# A nanobody against Roseimaritima cytidine deaminase

The target was a cytidine deaminase from Roseimaritima, a member of an enzyme family that converts cytidine to uridine. The site comprised a helix near the start of the chain, rich in acidic and small hydrophobic residues, together with a neighbouring strand and loop. All structures and outcomes here were computed, with no affinity measured.

Target sequence: MPAPQPSPPQLAELIDAALDARRRAYAPYSRFAVGAAIRTVGGQIFQGCNVENASSGVGICAERTAGVAAVAAGEQEWQAIAIALRGGGTPCGVCRQFLSEFAAELTVISVDAAAPEHPYRVFQLAELYPHGFTRRDLAPSATSATSPPGDPPRNRS

Starting nanobody: QVQLQESGGGLVQAGSSLRLACAATGSISSVSTMGWYRQAPGKQRGMVAIIARFGITSYADSVKGRFTISRDNAKNTVYLQMNSLKPEDTATYYCHAIVRTRLFGVLRSSDYWGQGTQVTVSS

Co-folded model of the target and the binder:
Amino acid sequence: MPAPQPSPPQLAELIDAALDARRRAYAPYSRFAVGAAIRTVGGQIFQGCNVENASSGVGICAERTAGVAAVAAGEQEWQAIAIALRGGGTPCGVCRQFLSEFAAELTVISVDAAAPEHPYRVFQLAELYPHGFTRRDLAPSATSATSPPGDPPRNRS
Amino acid sequence: QVQLQESGGGLVQAGSSLRLACAATGSISSVSTMGWYRQAPGKQRGMVAIIARFGITSYADSVKGRFTISRDNAKNTVYLQMNSLKPEDTATYYCHAIVRTRLFGVLRSSDYWGQGTQVTVSS
């Protein structure tokens, strides 16, 4: 069953939270600010923004920042995430994998932070990240693939 | 705390216009989303229009193209311009606000409601 989408007031609130969080992004190297907000199934909202580092592998995206805040508060069941950035966009692959750990069905709202009236598009995470790596890929559940038997030897001496 | 004061209701003929206003006072620095809901006798209260601090709007299908919501953030006031009014728009209109605050590192949301203003549209 798909997760329920936020109501129009809940959607507006979540988008607003993502836009607000974007204002606090630490992006001195790229100048590309991103904000995110996660609504939990219980109705709480957790904000995040990207935090860059001089060593680019150390940075953290807005989606993961919001997600770790939610987990740190004991909230691991998520209904929706809004992501606000110039021009709009969807999560990167690392962030799609991160989000999929906590919600099989997650509404993803992509908000254009720079355009007037902040147009947005709505996706389901599964549309953006089909067949992602999941907990099931770690479970011992599949038998090893067996090769077909080889041809018998023709000759024995 | 946030207090909401509506104004602008009244009795008008079908096809006329009205403009509702709702001013928020009190601890208003955290007001995020404001809007209008309405309730006719015997019906559930339903969303009419909402507007977020950064300008995102949403409208009920029944009012799209006829009603316009706007917001003056400096005055913490939301307006509902209601054009081409129909008898089915007759209802008590309630101002609604969502206030977001950070409390002990947690983002909290609280709802506030006005007392309501009557809009009556005669045929």

Residues are numbered sequentially along each chain, without an antibody numbering scheme. Each step was made on the best design so far and compared with it.

## The binding loops and the acidic helix

Step 1 put threonine in place of the binder's Ser58, phenylalanine in place of Ile98 and leucine in place of Arg102. On the target, Ser58 had grazed Pro8, Ile98 had rested on Glu13, and Arg102 had hydrogen-bonded to Gln47 while lying near the like-charged Arg24. The predicted effect was strongly negative. No reliable pose emerged, so neither the added bulk nor the removed hydrogen-bond donor could be singled out.

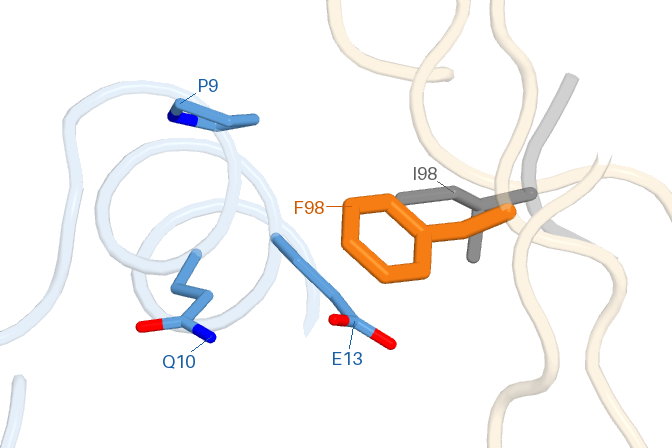
Phenylalanine in place of binder Ile98 near target Pro9, Gln10 and Glu13, with the old side chain gray, the new one orange and target residues blue. Here and below, any dashes link polar atoms that lie close in one sampled model; the text counts only contacts that most of the models share.

Step 2 tried aspartate in place of the binder's Ser58, tryptophan in place of Arg102 and tyrosine in place of Ser109, a CDR3 residue that had brushed target Glu13. These substitutions were predicted to weaken binding greatly, and the model could not place the nanobody with confidence. A more negative binder may have suited the acidic helix poorly.

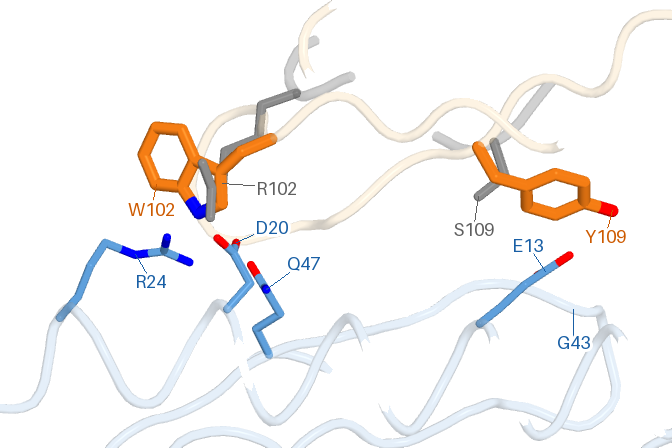
Tryptophan and tyrosine in place of binder Arg102 and Ser109, with target Glu13, Asp20, Arg24 and Gln47.

In step 3, aspartate went in place of the binder's Thr33 in CDR1, and threonine in place of Ile98 in CDR3. Both old residues had met target Glu13, Thr33 only lightly. The predicted effect was sharply negative, with no dependable pose. Repulsion from Glu13 and lost packing were both plausible. The starting sequence remained the best design so far.

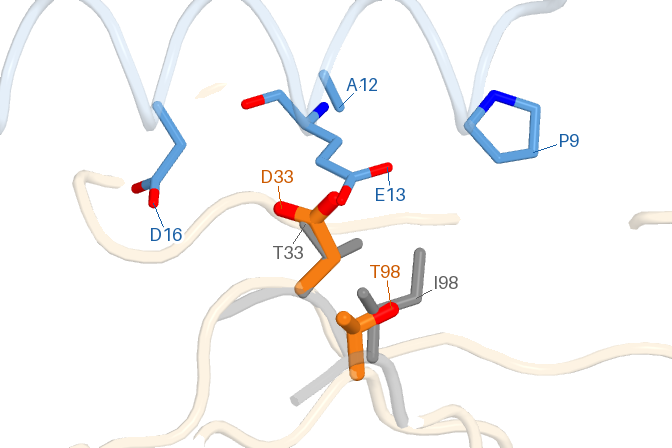
Aspartate and threonine in place of binder Thr33 and Ile98, laid onto the earlier pose beside target Pro9, Ala12, Glu13 and Asp16.

## CDR2 and its neighbours

Step 4 placed lysine in place of the binder's Thr57, a CDR2 residue with no consistent target contact. The substitution was predicted to strengthen binding and was kept. Lys57 formed a salt bridge with Glu117 in the target's loop, probably because its long, positive side chain could cross a gap that threonine could not.

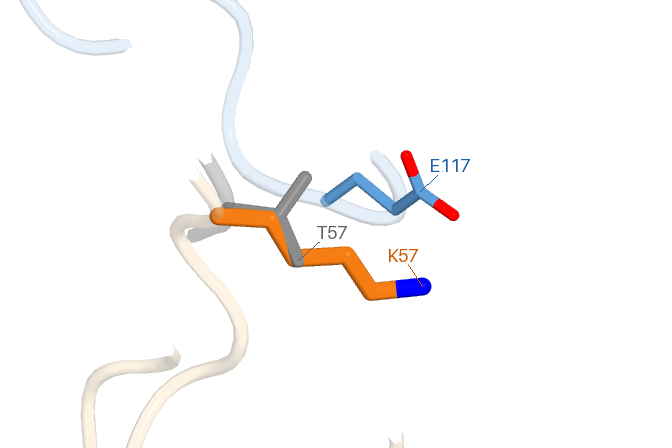
Lysine in place of binder Thr57, with target Glu117.

Step 5 combined glycine in place of the binder's Ala52 with tyrosine in place of Phe54. Ala52 had packed against target Asp16. Phe54 had lain across target Asp16, Leu19, Asp20 and Arg23, with backbone hydrogen bonds to Asp16 and His118. The predicted effect was positive, and both were carried forward. Tyr54 kept those contacts and added a hydrogen bond to Asp20, while Gly52 only skimmed Asp16. Either the new hydroxyl or the extra room could have helped.

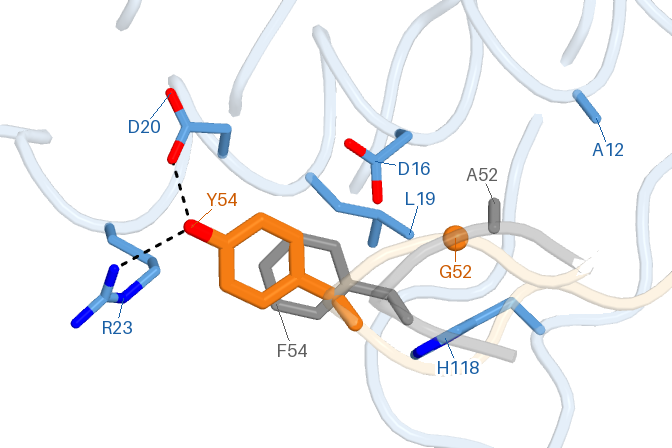
Tyrosine and glycine in place of binder Phe54 and Ala52, with target Ala12, Asp16, Leu19, Asp20, Arg23 and His118.

Step 6 tested lysine in place of the binder's Thr33, which by then packed against target Glu13. This was predicted to weaken binding severely, and no trustworthy pose was found. Since the opposite charge offered no rescue, the space may simply have been too tight for a long, charged side chain.

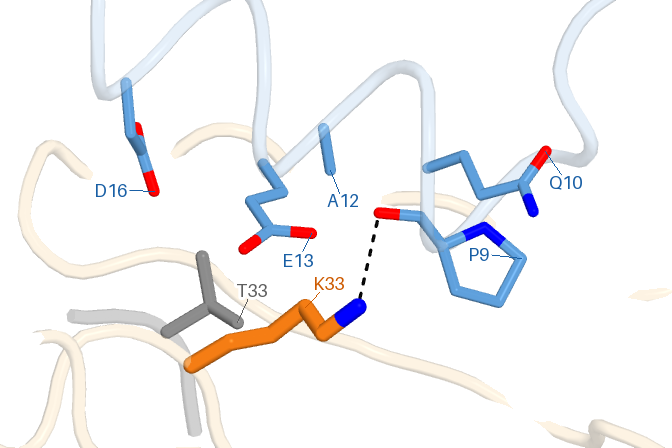
Lysine in place of binder Thr33, with target Pro9, Ala12, Glu13 and Asp16.

Step 7 brought arginine in place of the binder's Ser32 in CDR1 and alanine in place of Gly105 in CDR3. These had lightly touched target Asp16 and Phe46, respectively. The predicted effect was negative. Arg32 packed and formed a salt bridge with target Asp20, but binder Arg53 lost its bridge to Asp16, and Ala105 added no contact. The two arginines may have competed for one acidic patch.

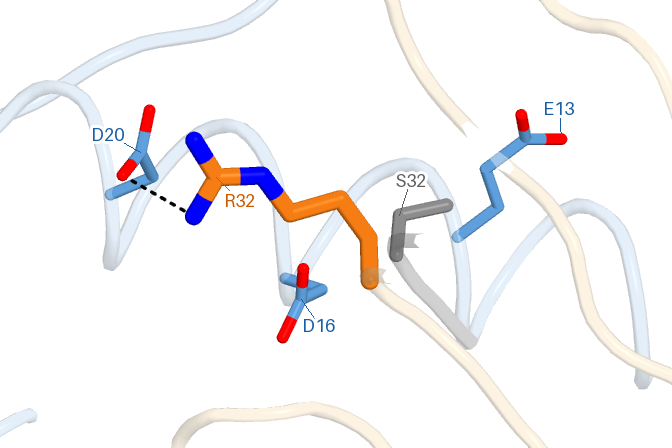
Arginine in place of binder Ser32, with target Glu13, Asp16 and Asp20.

Step 8 put leucine in place of the binder's Ile56, which had sat against target Ile15 and Tyr120. The predicted effect was neutral, so isoleucine stayed. Leu56 kept both contacts and reached target Ala12, while binder Arg102 gained a salt bridge to Asp20. This hydrophobic patch seemed to accept either shape.

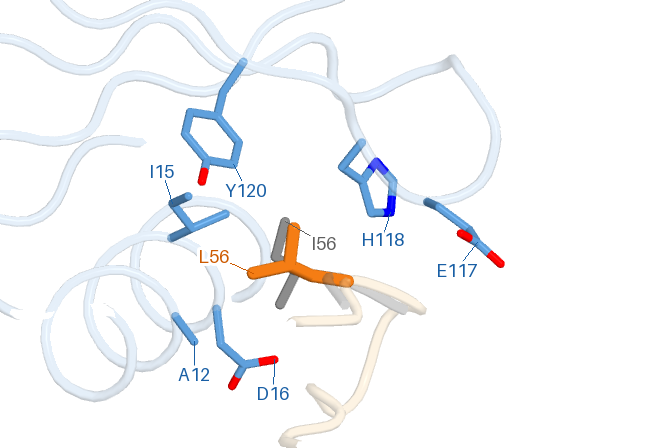
Leucine in place of binder Ile56, with target Ala12, Ile15, His118 and Tyr120.

## The helix face and the adjoining strand

Step 9 introduced valine in place of the binder's Thr33, tyrosine in place of Leu103 and glycine in place of Val106. Thr33 had rested on target Glu13. In CDR3, Leu103 had lacked a lasting contact and Val106 had grazed target Gln44. Together they were predicted to strengthen binding, and all were kept.

Val33 packed against target Ala12 as well as Glu13, Tyr103 lay on Gln44, and Gly106 skimmed Gln44, Ile45 and Phe46. Binder Leu107 gained a backbone-to-backbone hydrogen bond with target Ile45. Valine offered threonine's shape without its polarity, and glycine may have let CDR3 settle against the strand, but their contributions were not separated.

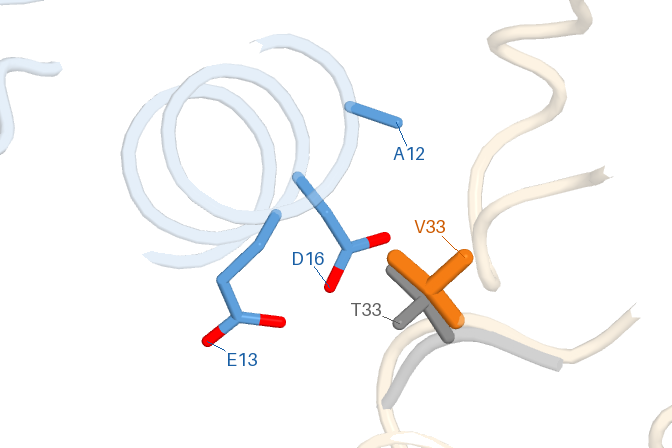
Valine in place of binder Thr33, with target Ala12, Glu13 and Asp16.

Step 10 tried tyrosine in place of the binder's Val33, which had covered target Ala12 and Glu13, and methionine in place of Tyr54, which had spanned the helix from Asp16 to Arg23. The predicted effect was heavily negative. Tyr33 hydrogen-bonded to the Ala12 backbone and reached Asp16, but Met54 lost contact with Asp20, and binder Arg53 lost its salt bridges to Asp16 and Asp20. Crowding at position 33, the missing ring at 54, or both may have disturbed CDR2.

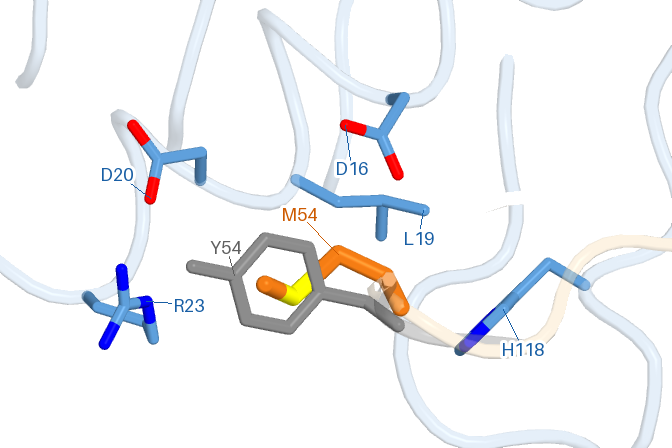
Methionine in place of binder Tyr54, with target Asp16, Leu19, Asp20, Arg23 and His118.

Step 11 put proline in place of the binder's Arg53, lysine in place of Ser58 and tyrosine in place of Arg108. Besides its salt bridges, Arg53 had made a backbone hydrogen bond to target Asp16. Ser58 and Arg108 had only brushed target Pro8 and Gln44. Binding was predicted to weaken greatly. Pro53 merely packed on Asp16, Lys58 grazed target Tyr120, and Tyr108 rested on Gln44. Proline, with neither a charge nor a backbone NH, was the likeliest cause, though it was not tested alone.

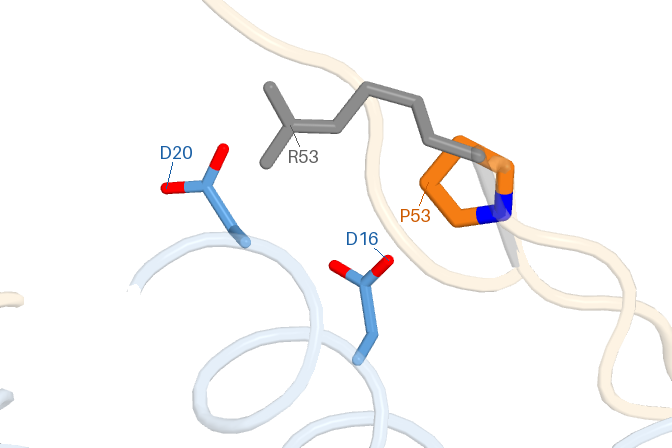
Proline in place of binder Arg53, with target Asp16 and Asp20.

Step 12 placed arginine in place of the binder's Gly52, which had lain just within reach of target Asp16. The predicted effect was strongly negative, and the pose became uncertain. Alanine and glycine had both fitted here, suggesting that CDR2 ran too close to the helix to admit a long side chain.

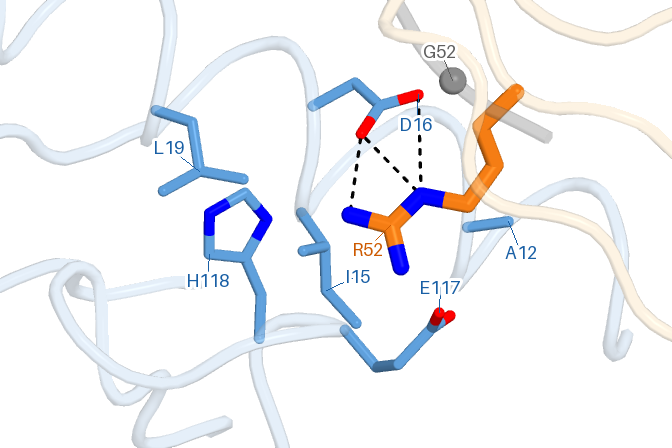
Arginine in place of binder Gly52, with target Ala12, Ile15, Asp16 and Leu19.

Step 13 paired valine in place of the binder's Ile56 with asparagine in place of Tyr103. Ile56 had packed against target Ala12, Ile15 and Tyr120, and Tyr103 against Gln44. Predicted binding was essentially unchanged, and neither was adopted. Val56 contacted target Ile15 and His118, while Asn103 hardly reached Gln44, hinting that the ring at 103 was not essential.

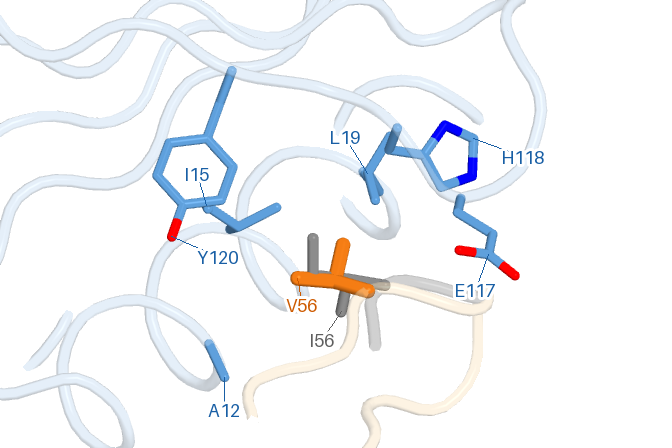
Valine in place of binder Ile56, with target Ala12, Ile15, His118 and Tyr120.

Step 14 again used valine in place of the binder's Ile56, now with histidine in place of Arg100. This CDR3 arginine had packed against target Glu13 and Ala17 and formed salt bridges with Glu13 and Asp16. The predicted effect was positive, making this the best design so far. His100 hydrogen-bonded to Glu13, and Val56 sat on Ala12 and Ile15. Binder Ile50 gained packing on target Ala12, and Arg53 on Asp16 and Asp20. The smaller side chains may have allowed a closer fit that outweighed the lost bridges, though neither was tested alone.

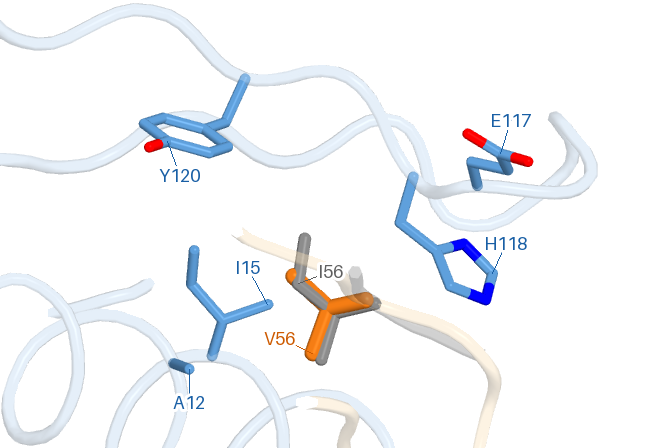
Valine in place of binder Ile56, with target Ala12, Ile15, Glu117 and Tyr120.

Step 15 put asparagine in place of both the binder's Tyr54, which had lain along the helix, and Gly106, which had skimmed the strand. The pair was predicted to weaken binding. Asn54 hydrogen-bonded to target Asp16, Asp20 and Arg23 but packed only on Leu19, while Asn106 bonded to Gln44 and touched Phe46. Binder Met47 and Ile50 lost packing on target Pro9 and Ala12, respectively. The added polar contacts apparently did not repay the lost packing.

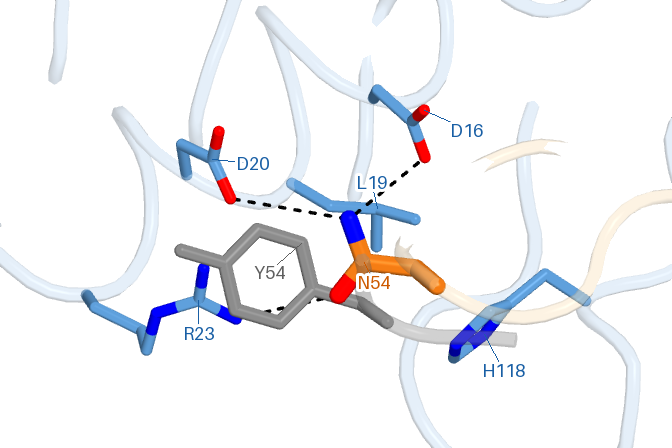
Asparagine in place of binder Tyr54, with target Asp16, Leu19, Asp20, Arg23 and His118.

Step 16 tried lysine in place of the binder's Gly52, beside target Asp16, and aspartate in place of Leu107, which had packed against target Ile45 and Gln47 and bonded to the Ile45 backbone. The predicted effect was severely negative, with no credible pose. Lysine probably crowded the helix, as inferred for arginine, and a charge against Ile45 may have added to the cost.

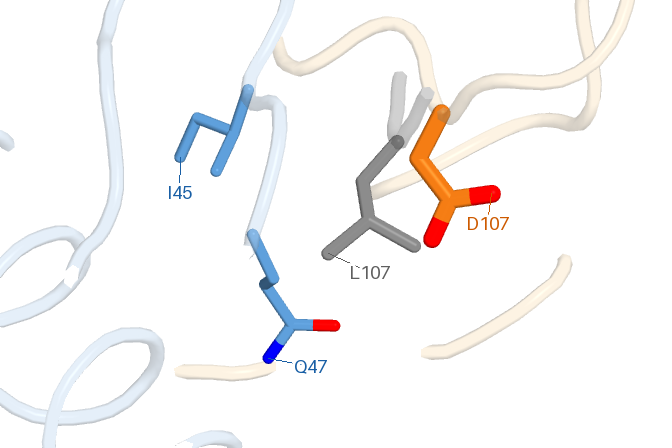
Aspartate in place of binder Leu107, with target Ile45 and Gln47.

## What this target wants

The best design overall came from step 14. It carried Val33, Gly52, Tyr54, Val56, Lys57, His100, Tyr103 and Gly106, had a confidently modelled interface, and was predicted to bind far more strongly than the start.

Final nanobody: QVQLQESGGGLVQAGSSLRLACAATGSISSVSVMGWYRQAPGKQRGMVAIIGRYGVKSYADSVKGRFTISRDNAKNTVYLQMNSLKPEDTATYYCHAIVHTRYFGGLRSSDYWGQGTQVTVSS

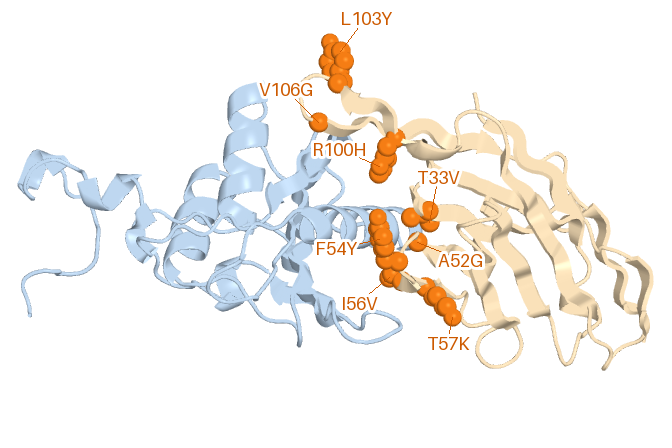
The final complex, with the target pale blue, the binder pale orange and side chains that differ from the start as orange spheres.

The predictions favored a close-fitting CDR2: a tiny residue at binder position 52, arginine at 53 facing target Asp16 and Asp20, an aromatic ring at 54 along the helix, an aliphatic side chain at 56 on Ile15, and lysine at 57 reaching Glu117.

Around target Ala12 and Glu13, they favored compact valine at binder position 33, isoleucine at 98, and hydrogen-bonding residues at 100 and 109. Binder Met47 and Ile50 covered target Pro9, while Leu107, next to a flexible Gly106, held the strand at Ile45.

The predictions argued against long side chains at 52, charge or bulk at 33 and, less certainly, against removing Arg53, the ring at 54 or Leu107. Positive charge was favored where it had room to reach an acidic partner, but the acidity of this site did not make every added lysine or arginine useful.